# Refining a nanobody against FlgN

The target is the FlgN protein from Clostridiaceae, possibly a single domain of it: MIEKLIYVFEKEKEALKILLNLLEQQHEYLTKEDVFALDAIVKKIENANKDVASLEMERRSITGEQSIREIVKNFGNENLDLLYREIQHLLHELKTQKDSNDILIRQGLGFTTQILDFINPSGKTPKTYNSYGKVKR

The starting nanobody (VHH): QVQLVESGGGLVRTGGSLRLSCAASGSDIGSSSMKWYRQAPGLQREWIATISRFRPPYYASSVEGRFTGSRENEETVYLYLNNLEPEDTAVYYCEVMDLETGVFYWGQGTQVTVSS

This is the structural model for those sequences.
């Protein structure tokens, strides 16, 4: 039981680290105004988000609707506690990086959209960072 | 392939200070965060700090206010350990991801020993 939760947390930690690195790459491409790299990384970020979501579903199948914080506290296992604290830190890093990227995207949205429309007139690419098919604030 | 070398560890008295460094070489690690972990005897590795290019450093609560991280350049980060206590005794590791392969790398670690 606890072994399955530790395994899923370790996999989630790895998936969150990958997503964070992709957002860091996105930040760099935004500051360099590298529109082709920006277009290419969207799919990688979408896939990384899907991986995190899949692992969250697996975690919920183990924990149900119980608070993760309470489950970790109740087990008192040091390994699980360290994993939980690292995951909480990664989520905070992800939010901060995403918020920074969203600001840069919003500032460059008109420019990026215009360049992409010029190169690919079809105009079918969604402008969402959050993979919902539209720009979010 | 990425190679990481931690250095700057040593023996120090309680209340002392050390500067650890982590130098990376090899594949492109440009935008990746570099993370500090420590492992005390008989314990699991504990994340303690993240040094990024685009964000302020983040710290675990166990070291916040005492440890300060900085990035010198794309390949080198520092961790300043201040007000050291015996419970800070551990091997300190640095971690980075290779951007091309998605593989995580660690160095050999550097030993920090805090005596009373």
């Amino acid at each position: 039981m606890i072994e399955k939760l530790i395994y899923v947390f370790e996999k989630e930690k790895e998936a969150l680290k990958i997503l964070l690195n992709l957002l860091e790459q996105q930040h760099e491409y935004l500051t360099k105004e590298d529109v082709f790299a920006l277009d290419a990384i969207v799919k990688k970020i979408e896939n990384a988000n899907k991986d995190v979501a899949s692992l969250e579903m697996e975690r919920r199948s183990i924990t149900g609707e119980q608070s993760i914080r309470e489950i970790v506290k109740n087990f008192g296992n040091e390994n699980l506690d360290l994993l939980y604290r690292e995951i909480q830190h990664l989520l905070h890093e992800l939010k901060t990086q995403k918020d920074s990227n969203d600001i840069l995207i919003r500032q460059g949205l008109g420019f990026t959209t215009q360049i992409l429309d010029f190169i690919n007139p079809s105009g079918k690419t969604p402008k969402t960072y959050n993979s919902y098919g539209k720009v979010k604030r | 392939q990425v190679q990481l070398v931690e250095s700057g560890g040593g023996l120090v008295r309680t209340g002392g200070s050390l500067r650890l460094s982590c130098a990376a070489s090899g594949s492109d690690i440009g935008s990746s965060s570099m993370k500090w972990y420590r492992q005390a005897p008989g314990l699991q590795r504990e994340w303690i700090a993240t040094i990024s290019r685009f964000r302020p450093p983040y710290y675990a609560s166990s070291v916040e206010g005492r440890f300060t991280g900085s990035r010198e350049n794309e390949e080198t980060v520092y961790l300043y350990l201040n007000n050291l206590e015996p419970e800070d005794t551990a091997v300190y590791y640095c971690e980075v991801m290779d951007l091309e392969t998605g593989v995580f790398y660690w160095g050999q670690g550097t030993q920090v020993t805090v005596s009373s």

Residues are numbered sequentially along each chain. The site spans two helical stretches of FlgN. One presents K17, N21, E24, Q25 and E28 to the nanobody's binding loops, the CDRs. The other presents E86, H89, E93 and Q97, mainly to CDR2 and the framework.

All structures and effects here are computational predictions, assessed at the interface rather than measured. Each step makes replacements in the best design so far, called the reference.

## Step 1: Y58G

In this binder, Y58G boosts predicted binding. The CDR2 tyrosine lies against target H89, H92 and E93 and hydrogen-bonds to T96, whereas glycine only grazes H89. Binder T50 also loses its hydrogen bond to target E93. These losses do not explain the gain, but Y58G enters the reference.

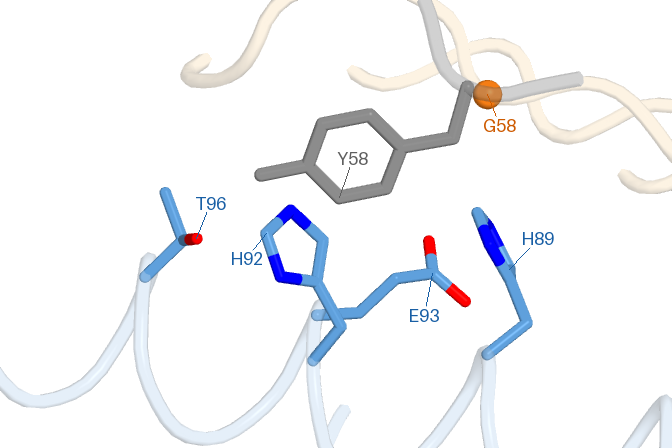
Y58G beside target H89, H92, E93 and T96, with the old side chain gray, the new one orange and target residues blue. Dashes in these pictures mark polar contacts in a single prediction; the text goes by what most predictions agree on, which may be fewer bonds.

## Step 2: S33Y/F54Y

The S33Y/F54Y variant is predicted to be a far worse binder than the reference. No reliable pose emerges, so its contacts are unknown. In the reference, CDR1's S33 hydrogen-bonds to target E24, and CDR2's F54 rests on target H27 and E28. A ring may not fit at 33, though this pair cannot establish that.

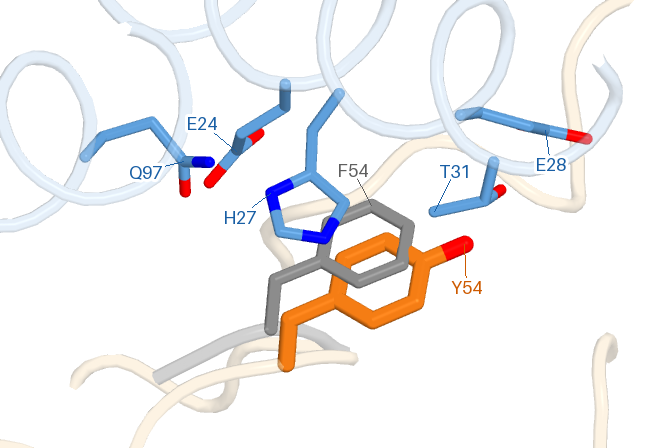
F54Y near target E24, H27 and E28, with the variant laid onto the earlier pose.

## Step 3: Y59S/F104Y

Predicted affinity for the Y59S/F104Y variant goes down. CDR2 position 59 gives up a marginal contact with target H89. In CDR3, tyrosine 104 keeps phenylalanine's contact with target K17 but loses I18. Binder R53 and F54 also let go of target E28, so the cost could have several sources.

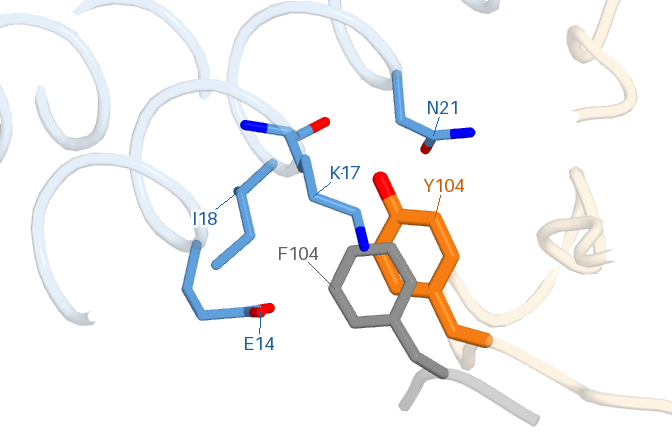
F104Y among target E14, K17, I18 and N21.

## Step 4: S32Y/K35H

In this binder, S32Y/K35H sharply reduces predicted binding, and the variant cannot be placed with confidence. The original CDR1 residues both have polar partners: S32 hydrogen-bonds to target N21, and K35 touches target K17 and forms a salt bridge with E93. Tyrosine's bulk or histidine's shorter, mostly neutral side chain could disrupt this arrangement.

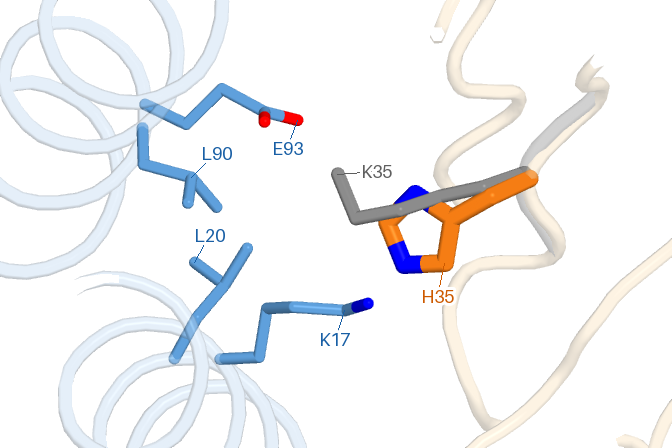
K35H near target K17, L90 and E93, with the variant laid onto the earlier pose.

## Step 5: G30Y

The G30Y variant looks like a worse binder than the reference in the prediction. This CDR1 glycine hardly reaches target E28, while tyrosine packs against it and adds a hydrogen bond. However, binder S31 loses its own packing there, so the new contact may come at a neighbour's expense.

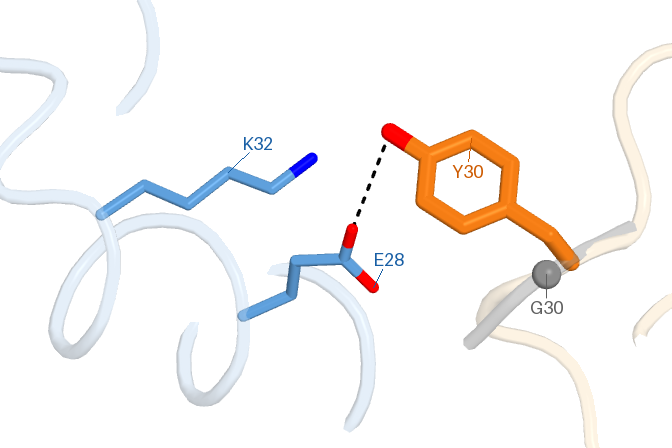
G30Y beside target E28 and K32.

## Step 6: L99N

Predicted affinity for the L99N variant goes up. Asparagine preserves the CDR3 leucine's packing against target Q25 and adds a hydrogen bond to N21. An amide plausibly suits these two amide partners better than a hydrocarbon does. Although binder S31 and Y37 lose hydrogen bonds to target E28 and K17, respectively, L99N joins Y58G in the reference.

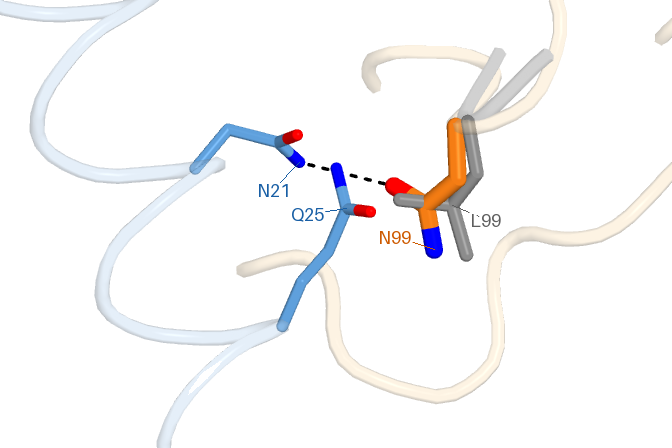
L99N beside target N21 and Q25.

## Step 7: S52G/G58Y

In this binder, S52G/G58Y reduces predicted binding. CDR2 position 52 loses a faint contact with target E24. The restored tyrosine 58 meets target H92 and E93, without its original bond to T96, and binder T50 regains its hydrogen bond to target E93. The result fits a preference for glycine at 58, but S52G may contribute.

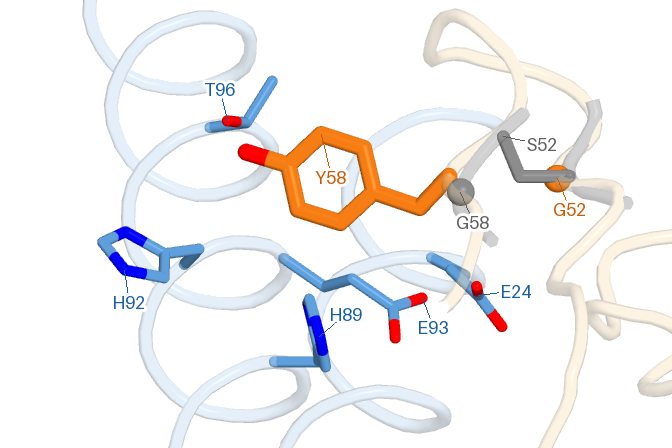
S52G/G58Y with target E24, H89, H92 and E93.

## Step 8: F54Y

The F54Y variant is modelled as neither a better nor a worse binder than the reference. The CDR2 ring still lies against target H27 and E28, though it leaves E24. Tolerance of this replacement alone points to S33Y as the likelier problem in step 2. The reference keeps F54.

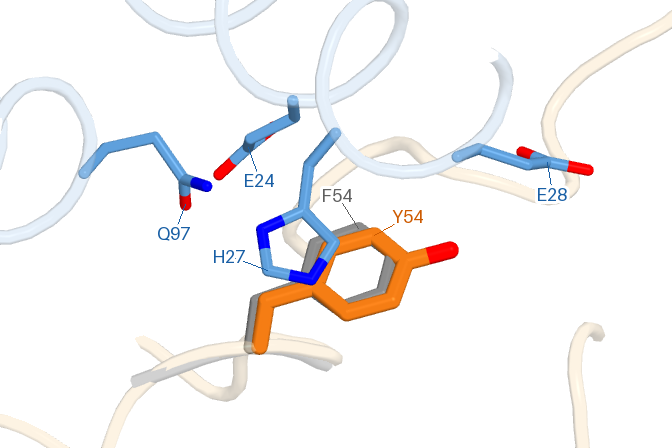
F54Y near target E24, H27, E28 and Q97.

## Step 9: S33R

Predicted affinity for the S33R variant falls steeply. Serine holds target E24 through both backbone and side-chain hydrogen bonds, while the arginine variant has no dependable pose. A positive charge might seem ideal beside glutamate, but the geometry of a small hydrogen-bond donor probably matters more here.

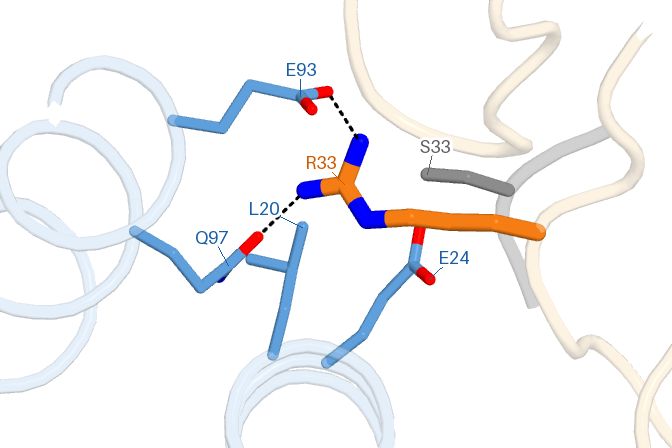
S33R with target L20, E24, E93 and Q97.

## Step 10: R55N

In this binder, R55N leaves predicted binding about the same. The CDR2 arginine forms salt bridges with target E24 and E93. Asparagine loses both, but keeps the packing on target T96 and the hydrogen bond to Q97. Regained hydrogen bonds from binder Y37 and T50 may compensate. The reference retains R55.

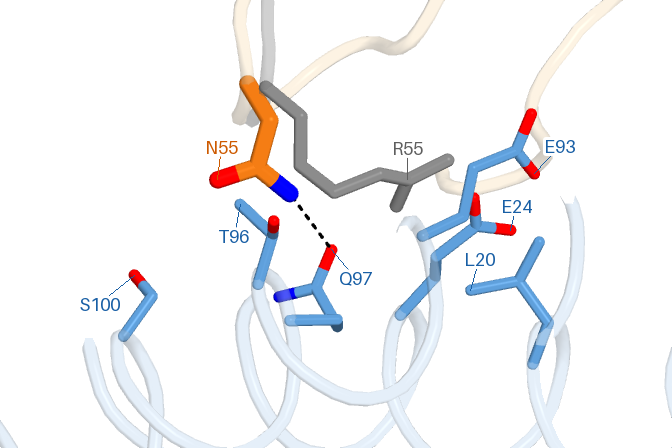
R55N among target E24, E93, T96 and Q97.

## Step 11: M97P

The M97P variant is expected to bind about as well as the reference. In CDR3, proline keeps methionine's contact with target N21 but loses I18. Elsewhere, binder S31 and S61 gain hydrogen bonds while R53 and F54 lose contacts, possibly an even trade. M97 stays.

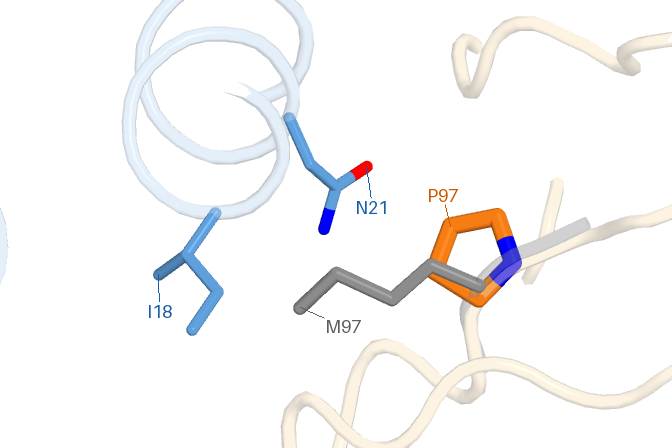
M97P beside target I18 and N21.

## Step 12: G102Q/F104T

Predicted affinity for the G102Q/F104T variant rises. Where glycine has no stable contact, glutamine 102 lies against target I18 and hydrogen-bonds to N21. Threonine 104 gives up phenylalanine's packing on target K17 and I18 and only brushes E14.

Nearby in CDR3, M97 gains contact with target K17, and binder N99 gains a backbone hydrogen bond to target Q25. The loop seems to fit better overall, though neither replacement can be credited alone. Both are carried forward.

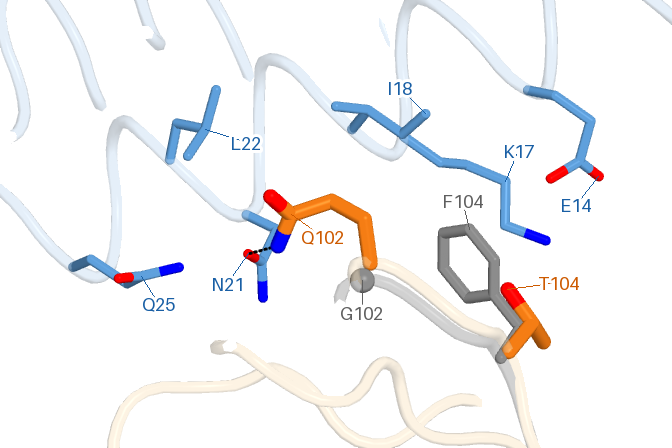
G102Q/F104T with target E14, K17, I18, N21 and Q25.

## Step 13: F54S

In this binder, F54S does not appreciably alter predicted binding. Serine exchanges the ring's packing against target E24, H27 and E28 for a hydrogen bond to Q97. Binder E74 also no longer sits close to target E28, and relief of that repulsion may offset the lost packing. The reference is unchanged.

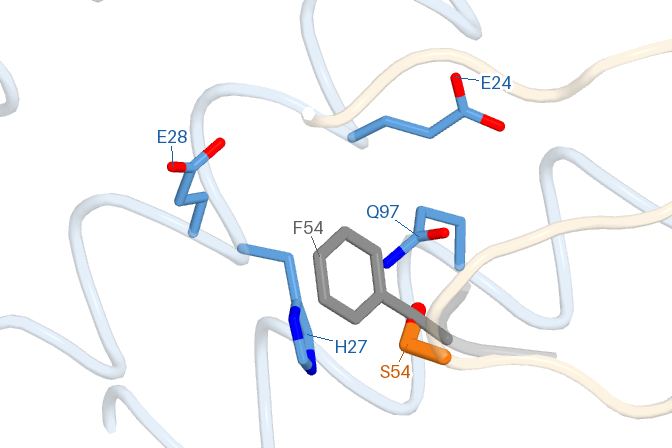
F54S near target E24, H27, E28 and Q97.

## Step 14: T104N

The T104N variant looks level with the reference in predicted binding. Asparagine turns a glancing contact with target E14 into a hydrogen bond. At the edge of the site, that bond may be worth little more than one to water. T104 stays.

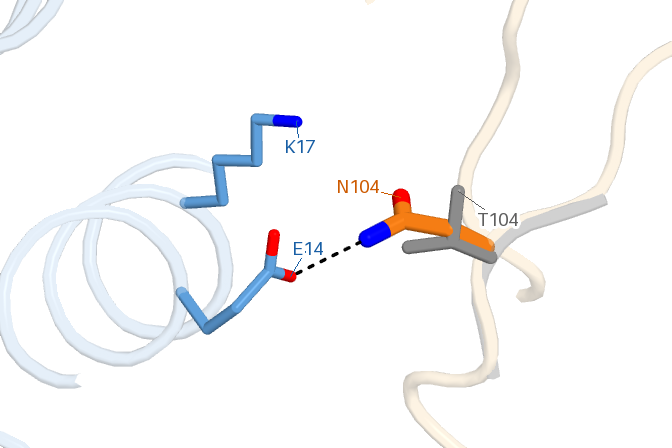
T104N beside target E14 and K17.

## Step 15: S33A/M97W

Predicted affinity for the S33A/M97W variant drops sharply, and the pose shifts. Alanine 33, lacking serine's hydroxyl, leaves target E24 for H89 and H92. Binder position 97 moves from target K17, I18 and N21 to L91, H92 and K95, while framework Y37 loses target E86. The missing hydroxyl, the bulky tryptophan or both could dislodge the nanobody.

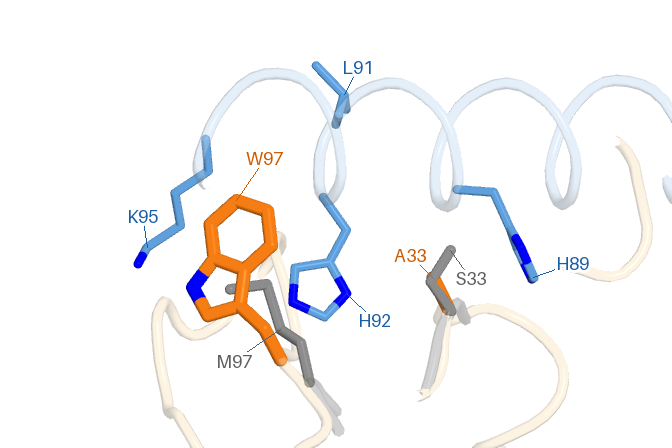
S33A/M97W near target H89, L91, H92 and K95, with the old binder laid onto the new pose.

## Step 16: S32R/S33K

In this binder, S32R/S33K weakens predicted binding. Lysine 33 replaces serine's hydrogen bonds with salt bridges to target E24 and E93, but binder K35 loses its own bridge to that same E93. Arginine 32 loses the bond to target N21 and finds no lasting partner. The added charges seem to displace existing interactions.

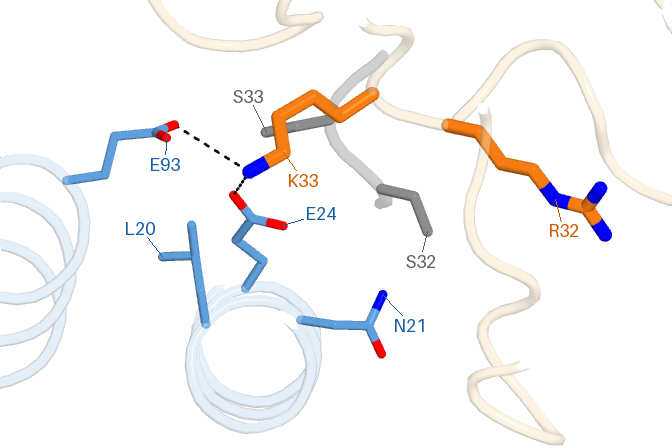
S32R/S33K with target N21, E24 and E93.

## Step 17: F54I/N99D

The F54I/N99D variant is predicted to bind no better and no worse than the reference. Aspartate 99 preserves asparagine's contacts with target N21 and Q25, in keeping with their similar shapes. Isoleucine 54 keeps target H27 and trades E24 and E28 for Q97, while binder R53 loses its salt bridge. Neither replacement is kept.

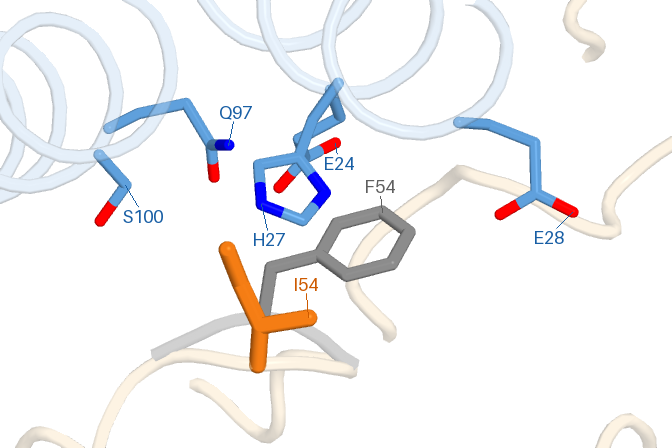
F54I near target E24, H27, E28 and Q97.

## Step 18: R55H

Predicted affinity for the R55H variant stays about the same. Like asparagine, histidine gives up the salt bridges to target E24 and E93 but still touches T96 and hydrogen-bonds to Q97. Those shared contacts may matter more than charge here. R55 remains.

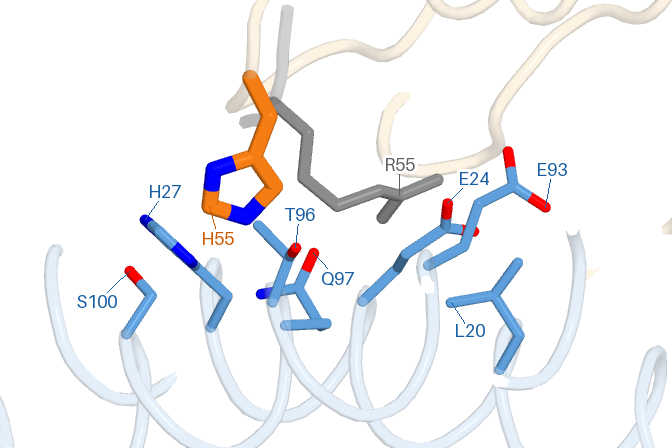
R55H among target E24, E93, T96 and Q97.

## The final design: Y58G/L99N/G102Q/F104T

The best design is predicted to bind far better than the start, with a confidently modelled interface: QVQLVESGGGLVRTGGSLRLSCAASGSDIGSSSMKWYRQAPGLQREWIATISRFRPPGYASSVEGRFTGSRENEETVYLYLNNLEPEDTAVYYCEVMDNETQVTYWGQGTQVTVSS

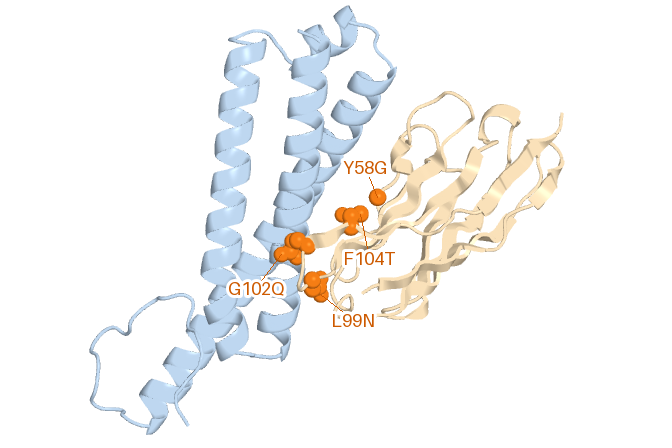
The final complex, with the target pale blue, the binder pale orange and side chains that differ from the start as orange spheres.

## What this target wants from a binder

The predictions favor small polar residues in CDR1, with S32 facing target N21 and, above all, binder S33 facing target E24. Every variant that changes position 33 fares worse, although only arginine is tested alone. In CDR3, they favor hydrogen-bonding side chains along target N21 and Q25: asparagine, or perhaps aspartate, at 99, and glutamine at 102 paired with a small polar residue at 104.

Around these, the best model keeps salt bridges from binder K35 and E95 to target E93 and K17, respectively. The framework aromatics Y37 and W47 cover the patch around target E86 and H89. None of these supporting residues is tested alone. In CDR2, glycine is preferred to tyrosine at 58, position 54 accepts varied chemistry, and 55 tolerates side chains that still hydrogen-bond to target Q97.

The predictions argue against tyrosine at binder position 30 and against bulky or positively charged residues at 32 and 33, however inviting the nearby glutamates look. On this surface, each new contact has to be weighed against what its neighbours lose.